User: The target is tRNA threonylcarbamoyladenosine biosynthesis protein TsaE from Bacteriovoracales.

Target sequence: MFDYKDVRHWKKVYQSDISNIIVELKESLKEPAIVVLNGPVGAGKTTFTNIFLGEDNSGSPTYSLINDCGEVVHADFYRLETAEEIMHLELPMYLEEKKYFLVEWGKDYIRDIYRELSDDFHYFQLDIESNEVKDGHDEASRNYFLKKIIF

Starting minibinder: MNVPWENLTPAERKRVKARRFYNWYVRKIAEYRRIYAENGSLTPRDLRKYRMALARKAYYAEELQ

The two are predicted to dock like this:
């Protein structure tokens, strides 16, 4: 069980504004940072990740679950079946000298990640939720809640 | 490696990864040994990491046999 400390939030954010939110999010993080992206299917985790990276995210051909993107490592744990699989990723190797680790579907694996990395990193969770589409808009806005994870 | 990654079997890919992980832990062990030699001790945190590195090096050595 984790405690969470509220850090910052952004409400009623449209996709065109996400790059600005990312600037403010980076200012709110303490580096090196792990950010667990939390939200249901379709909440916008992958969209946020792609804008955060800002480049073609083809990833390393060596690893299907983990992508090395310069100063950022991105992982998507949707298809993981057991927590033991986290050990076999060898996160300490991939995260050596990295600024950010972005993890989709990582909430269930936070303690396993902590077992691998300990306090070498600062741990955050970003909760993403969609609002209903409002009159005069073609897309739903989203809310983002950044929290510090306390072990 | 002479063969493109996409042409390797799953077993061959596993062995390539194991060799990379093994080599990385060899370097980390050497780093902790240098710290010990210079400082006369390791912090409790570094000692835990050193012990983990020793165990994982041994694990991957088995995989590479």
């Amino acid at each position: 069980m984790f405690d969470y400390k509220d850090v910052r939030h952004w409400k009623k954010v449209y996709q065109s504004d996400i790059s600005n939110i990312i600037v403010e999010l980076k200012e709110s993080l303490k580096e090196p940072a792990i950010v667990v992206l939390n939200g249901p299917v379709g909440a916008g985790k992958t969209t946020f990740t792609n804008i955060f990276l800002g480049e073609d995210n083809s990833g390393s051909p060596t690893y299907s679950l983990i992508n090395d993107c310069g100063e950022v490592v991105h992982a998507d744990f949707y298809r993981l079946e057991t927590a033991e699989e986290i050990m076999h990723l060898e996160l300490p190797m991939y995260l050596e000298e990295k600024k950010y680790f972005l993890v989709e579907w990582g909430k269930d694996y936070i303690r396993d990640i902590y077992r691998e990395l300990s306090d070498d990193f600062h741990y955050f969770q970003l909760d993403i939720e969609s609002n209903e589409v409002k009159d005069g808009h073609d897309e739903a806005s989203r809310n983002y809640f950044l929290k510090k994870i306390i072990f | 490696m002479n063969v493109p990654w996409e042409n390797l079997t799953p077993a061959e890919r596993k062995r390539v990864k194991a060799r990379r992980f093994y080599n990385w832990y060899v370097r980390k062990i050497a780093e902790y040994r240098r710290i010990y030699a210079e400082n006369g001790s390791l912090t409790p945190r570094d000692l835990r990491k050193y012990r983990m590195a020793l165990a994982r090096k041994a694990y991957y050595a088995e995989e590479l046999q």

All structures and mutation effects here are computed predictions about the binding interface, not measurements. What does Trp24→Ile + Tyr60→Lys do to the binder?

Model: This pair is predicted to be deleterious. In the starting design, our baseline, Trp24 on helix 1 rests against target Pro92, Met93 and Glu96, hydrogen-bonding to the last. Tyr60 on helix 2 touches and hydrogen-bonds to target Glu90. The variant has no reliable placement. Losing broad aromatic surfaces may explain this, though neither mutation can be blamed individually.

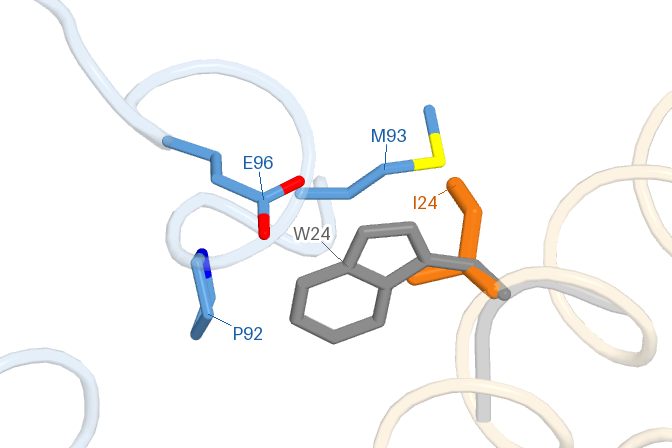
Trp24→Ile overlaid on the baseline pose, with the old side chain gray, the new one orange, and target Pro92, Met93 and Glu96 blue. These views use one predicted model apiece and draw its polar contacts as dashes; only those that persist from model to model count as bonds in the text.

User: What about Arg56→Val?

Model: The prediction is deleterious. Arg56, on binder helix 2, forms salt bridges with target Glu90 and Glu116. Short, uncharged valine can form neither, which probably explains why the variant's binding position is uncertain.

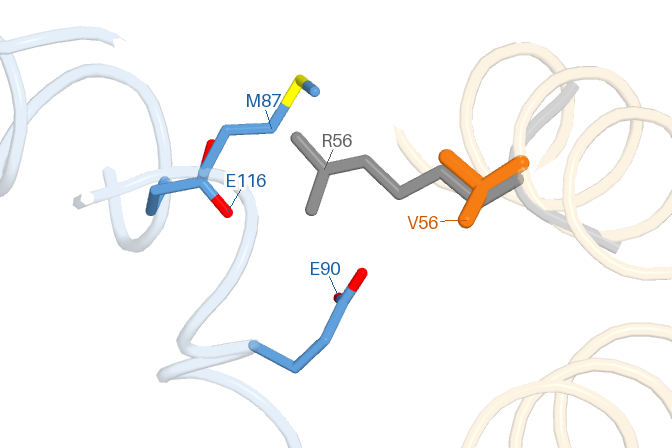
Arg56→Val overlaid on the baseline pose, beside target Met87, Glu90 and Glu116.

User: And Arg13→Lys?

Model: It is predicted to be neutral, so the baseline stays. Neither side chain makes a consistent target contact from this helix 1 position. Elsewhere, binder Trp5 loses its contact with target Thr62 at no apparent cost.

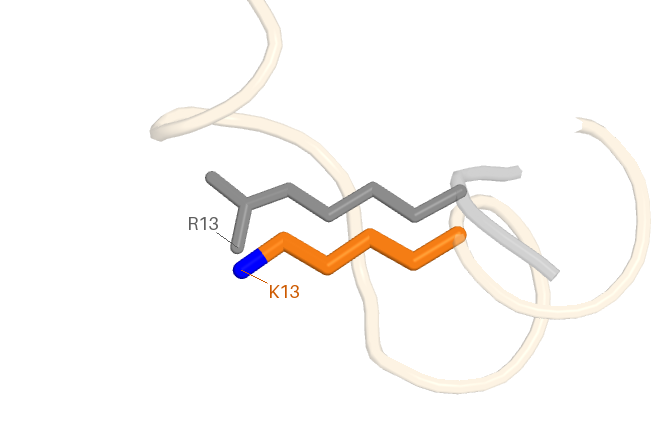
Arg13→Lys, with no target residue near enough to draw.

User: How does Phe21→Asn + Arg56→Met fare?

Model: Together they are predicted to be deleterious. Phe21 on helix 1 lies against target Glu90 and Met93, and asparagine offers much less nonpolar surface. Methionine keeps some of binder Arg56's length but none of its charge. Either loss could explain why the variant cannot be placed reliably.

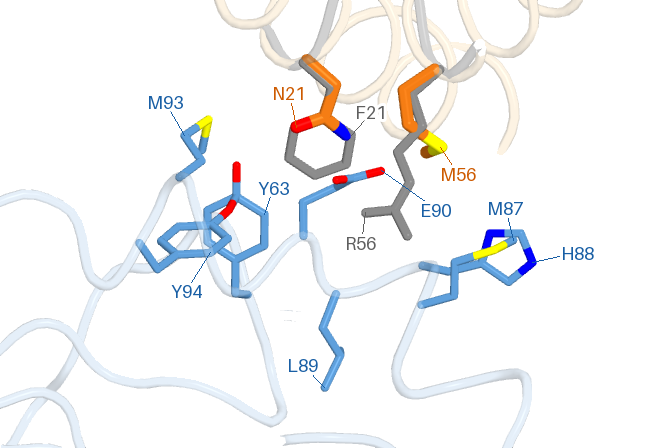
Phe21→Asn + Arg56→Met overlaid on the baseline pose, near target residues including Glu90, Met93 and Tyr94.

User: What happens with Tyr59→Gln + Tyr60→Ala?

Model: A deleterious effect is predicted. These helix 2 tyrosines lean on target His88 and Glu90, respectively. The variant has no dependable bound structure, perhaps because it gives up both rings and the hydrogen bond to Glu90.

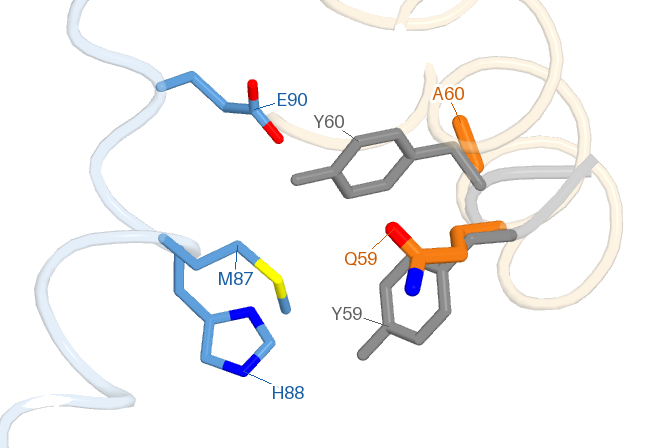
Tyr59→Gln + Tyr60→Ala overlaid on the baseline pose, with target Met87, His88 and Glu90.

User: What about Met52→Arg?

Model: This mutation is predicted to be strongly beneficial, and the variant becomes the baseline. Met52 on helix 2 has no consistent partner, whereas arginine forms a salt bridge with target Glu116 and hydrogen-bonds to the backbone of target Arg115 and Glu116. Its long side chain ends in a positive group with several hydrogen-bond donors, which seems well suited to an acid flanked by backbone oxygens.

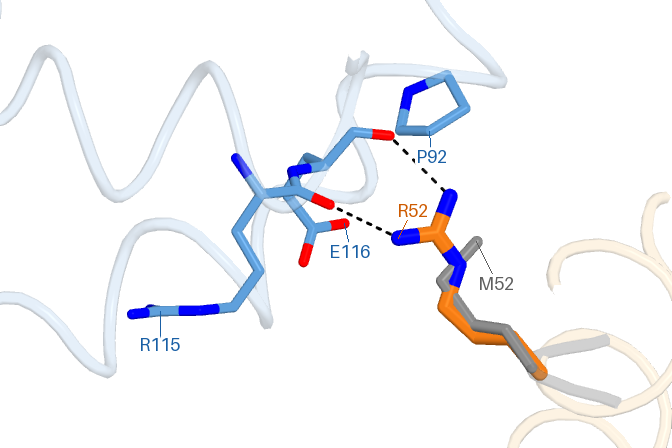
Met52→Arg beside target Pro92, Arg115 and Glu116.

User: And Lys28→Leu?

Model: That is predicted to be strongly deleterious. Lys28 on helix 1 makes a salt bridge with target Glu96, and with leucine the binder's placement becomes uncertain. A nonpolar side chain presumably deprives that acid of a useful partner.

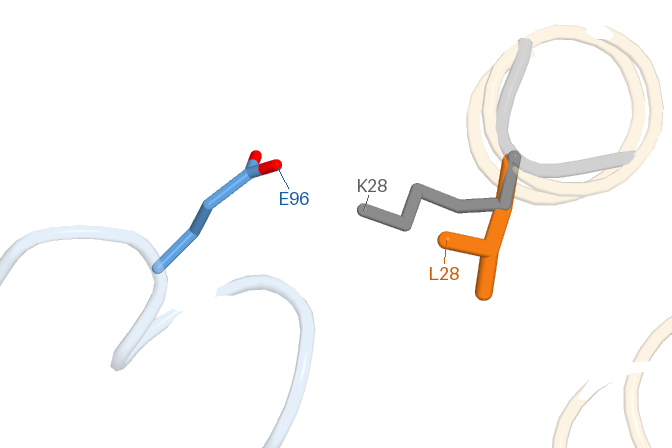
Lys28→Leu overlaid on the baseline pose, next to target Glu96.

User: What does Phe21→Tyr + Tyr60→Asn do?

Model: The predicted effect is strongly deleterious. In the baseline, binder Phe21 nestles against target Glu90, Met93 and Tyr94, while binder Tyr60 hydrogen-bonds to Glu90. No trustworthy arrangement emerges for the variant. The added hydroxyl may fit poorly, or asparagine may be too short to reach Glu90.

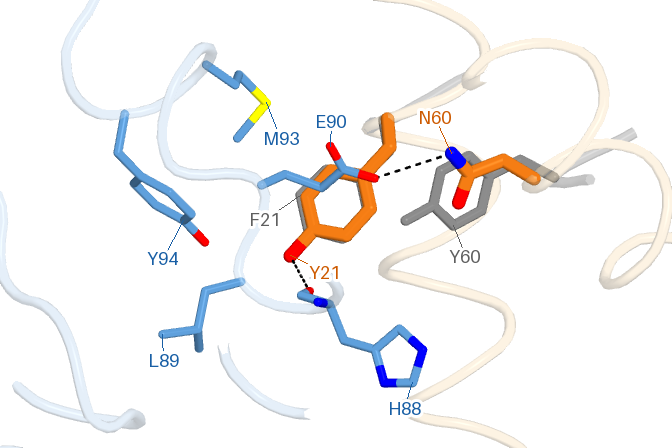
Phe21→Tyr + Tyr60→Asn among target residues including Glu90, Met93 and Tyr94.

User: How about Lys49→His?

Model: It too is predicted to be strongly deleterious. Lys49 on helix 2 pairs with target Asp120. Histidine is shorter and mostly uncharged at neutral pH, so it probably cannot sustain that salt bridge, although the variant's position is too uncertain to read its contacts.

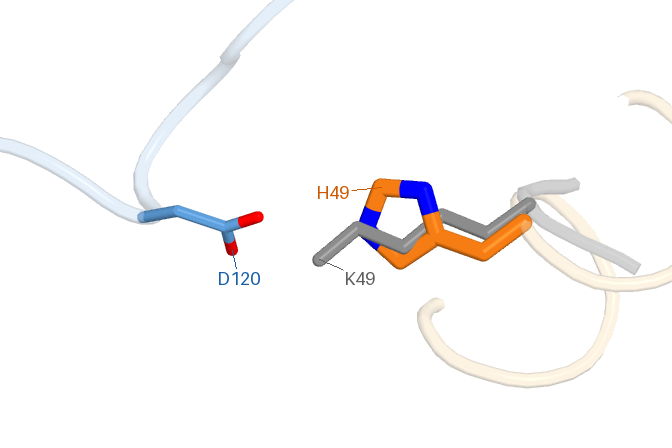
Lys49→His beside target Asp120.

User: What comes of Arg27→Lys + Arg52→Gly?

Model: The combination is predicted to be strongly deleterious. On helix 1, Lys27 preserves arginine's salt bridge to target Glu96. Binder Gly52, however, loses the bonds to target Arg115 and Glu116, and glycine also tends to destabilize helices. Given the earlier gain from Arg52 alone, its removal is the likelier cause, though Lys27 is not tested separately.

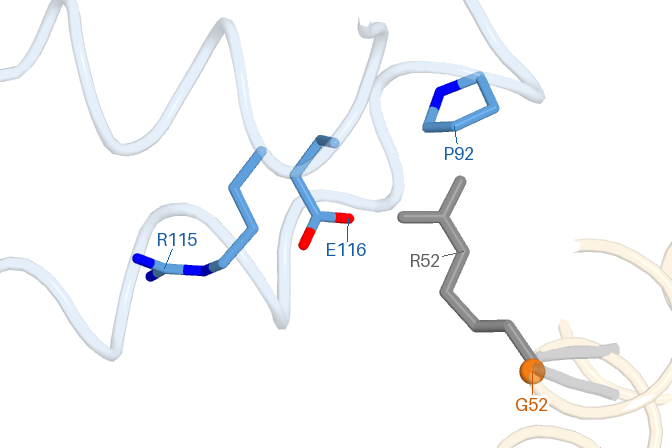
Arg52→Gly with target Pro92, Arg115 and Glu116.

User: And Val3→Ile + Arg45→Lys?

Model: A beneficial effect is predicted, and both mutations join the baseline. Binder position 3, in a loop, has no lasting target contact with either side chain. On helix 2, Lys45 keeps arginine's salt bridges to target Asp119 and Asp120. Elsewhere, binder Trp5 gains a contact with target Tyr63. That may help, but the contacts do not reveal which mutation is responsible.

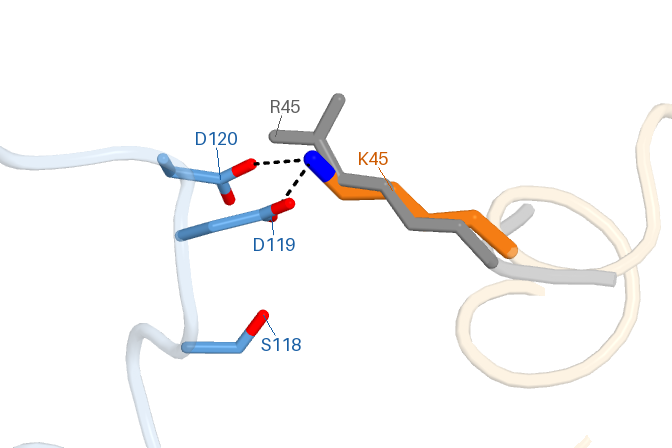
Arg45→Lys near target Ser118, Asp119 and Asp120.

User: How does Arg20→His + Tyr60→Ser fare?

Model: This variant is predicted to be strongly deleterious. Arg20 on helix 1 only grazes target Met93 and Tyr94, while binder Tyr60 supplies a ring and a hydrogen bond to target Glu90. The new complex cannot be modelled reliably. Serine's hydroxyl probably falls short of Glu90, but His20 may also contribute.

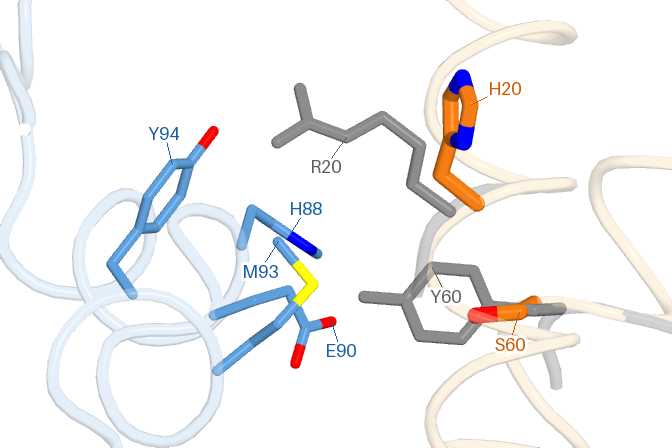
Arg20→His + Tyr60→Ser with target His88, Glu90, Met93 and Tyr94.

User: What about Glu6→Asp + Phe21→Tyr?

Model: The prediction is strongly deleterious. Glu6, in a binder loop, touches target Tyr63, and the shorter aspartate loses that contact. Binder Tyr21 still sits against target Glu90, Met93 and Tyr94, and even adds a hydrogen bond to Tyr94. These contacts do not readily explain so large a setback. Burying a hydroxyl may cost more than the bond returns, which would fit both Tyr21 variants, but each carries a second mutation.

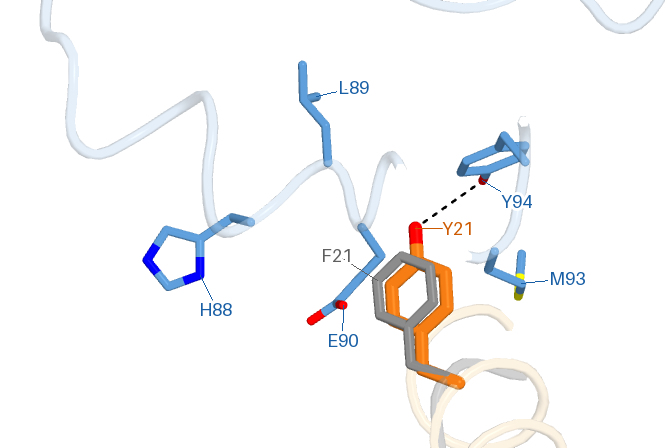
Phe21→Tyr surrounded by target His88, Leu89, Glu90, Met93 and Tyr94.

User: What happens with Lys17→Leu + Arg34→Gln?

Model: These mutations are predicted to be beneficial and are carried into the baseline. Both lie on helix 1. Lys17 has no stable partner in the preceding baseline, whereas leucine settles against target Tyr63. Binder position 34 makes no regular contact before or after. Nonpolar contact with the aromatic ring is a plausible reason, though the gain belongs to the pair.

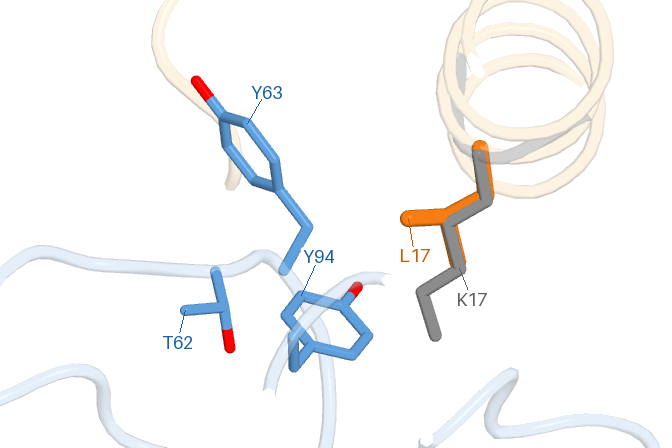
Lys17→Leu near target Thr62, Tyr63 and Tyr94.

User: And Arg27→Phe?

Model: It is predicted to be deleterious. Binder Arg27 forms a salt bridge with target Glu96, and phenylalanine finds no consistent contact to replace it. Positive charge appears more useful here than bulk.

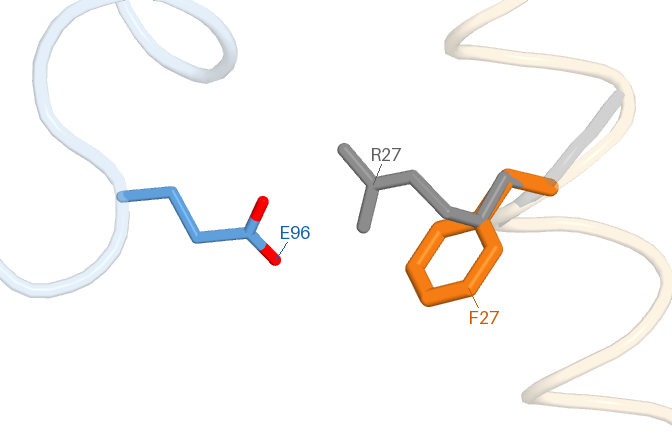
Arg27→Phe beside target Glu96.

User: What does Trp5→Tyr do?

Model: The predicted effect is neutral, and the baseline keeps tryptophan. Trp5, in a binder loop, lies against target Tyr63, which the smaller tyrosine only brushes. Close contact here seems to matter little.

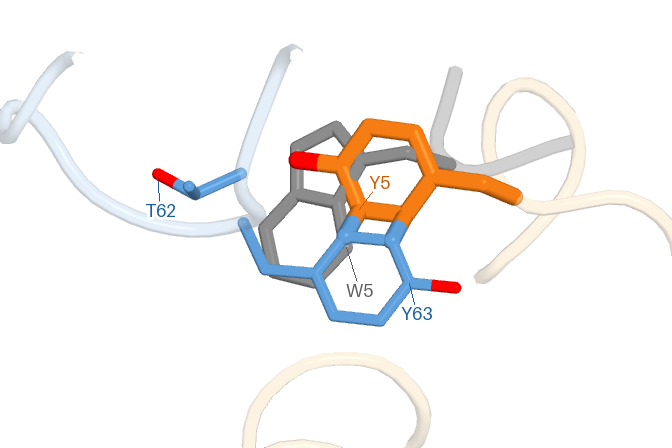
Trp5→Tyr with target Thr62 and Tyr63.

User: Which design is best overall, and what does this target want from a binder?

Model: The best carries Val3→Ile + Lys17→Leu + Arg34→Gln + Arg45→Lys + Met52→Arg. Together these are predicted to be strongly beneficial relative to the start, and the interface is modelled with confidence.

Final sequence: MNIPWENLTPAERKRVLARRFYNWYVRKIAEYRQIYAENGSLTPKDLRKYRRALARKAYYAEELQ

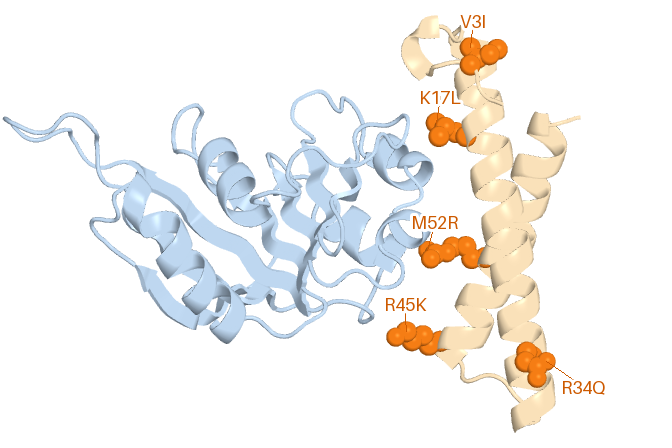
The whole final complex, with the target pale blue, the binder pale orange and side chains that differ from the start as orange spheres.

The predictions favor long, positive side chains facing the target's acids. Binder Arg27 and Lys28 meet target Glu96, binder Lys45 and Lys49 meet the target's Asp119 and Asp120 patch, and binder Arg56 spans target Glu90 and Glu116. Binder Arg52 gives the clearest single gain. In the final model it retains its hydrogen bonds to the backbone of target Arg115 and Glu116, though not its salt bridge.

They also favor keeping binder Phe21, Trp24 and Tyr60 as aromatics against the target stretch from Glu90 to Glu96, although these are only mutated in pairs. Binder Tyr25 also hydrogen-bonds to target Glu90 but is untested. A nonpolar residue at binder position 17 may help beside target Tyr63, while binder positions 5 and 13 tolerate conservative swaps.

The predictions argue against removing the positive charge at binder positions 27, 28, 49, 52 or 56, shrinking the central aromatics and, less certainly, adding a hydroxyl to Phe21.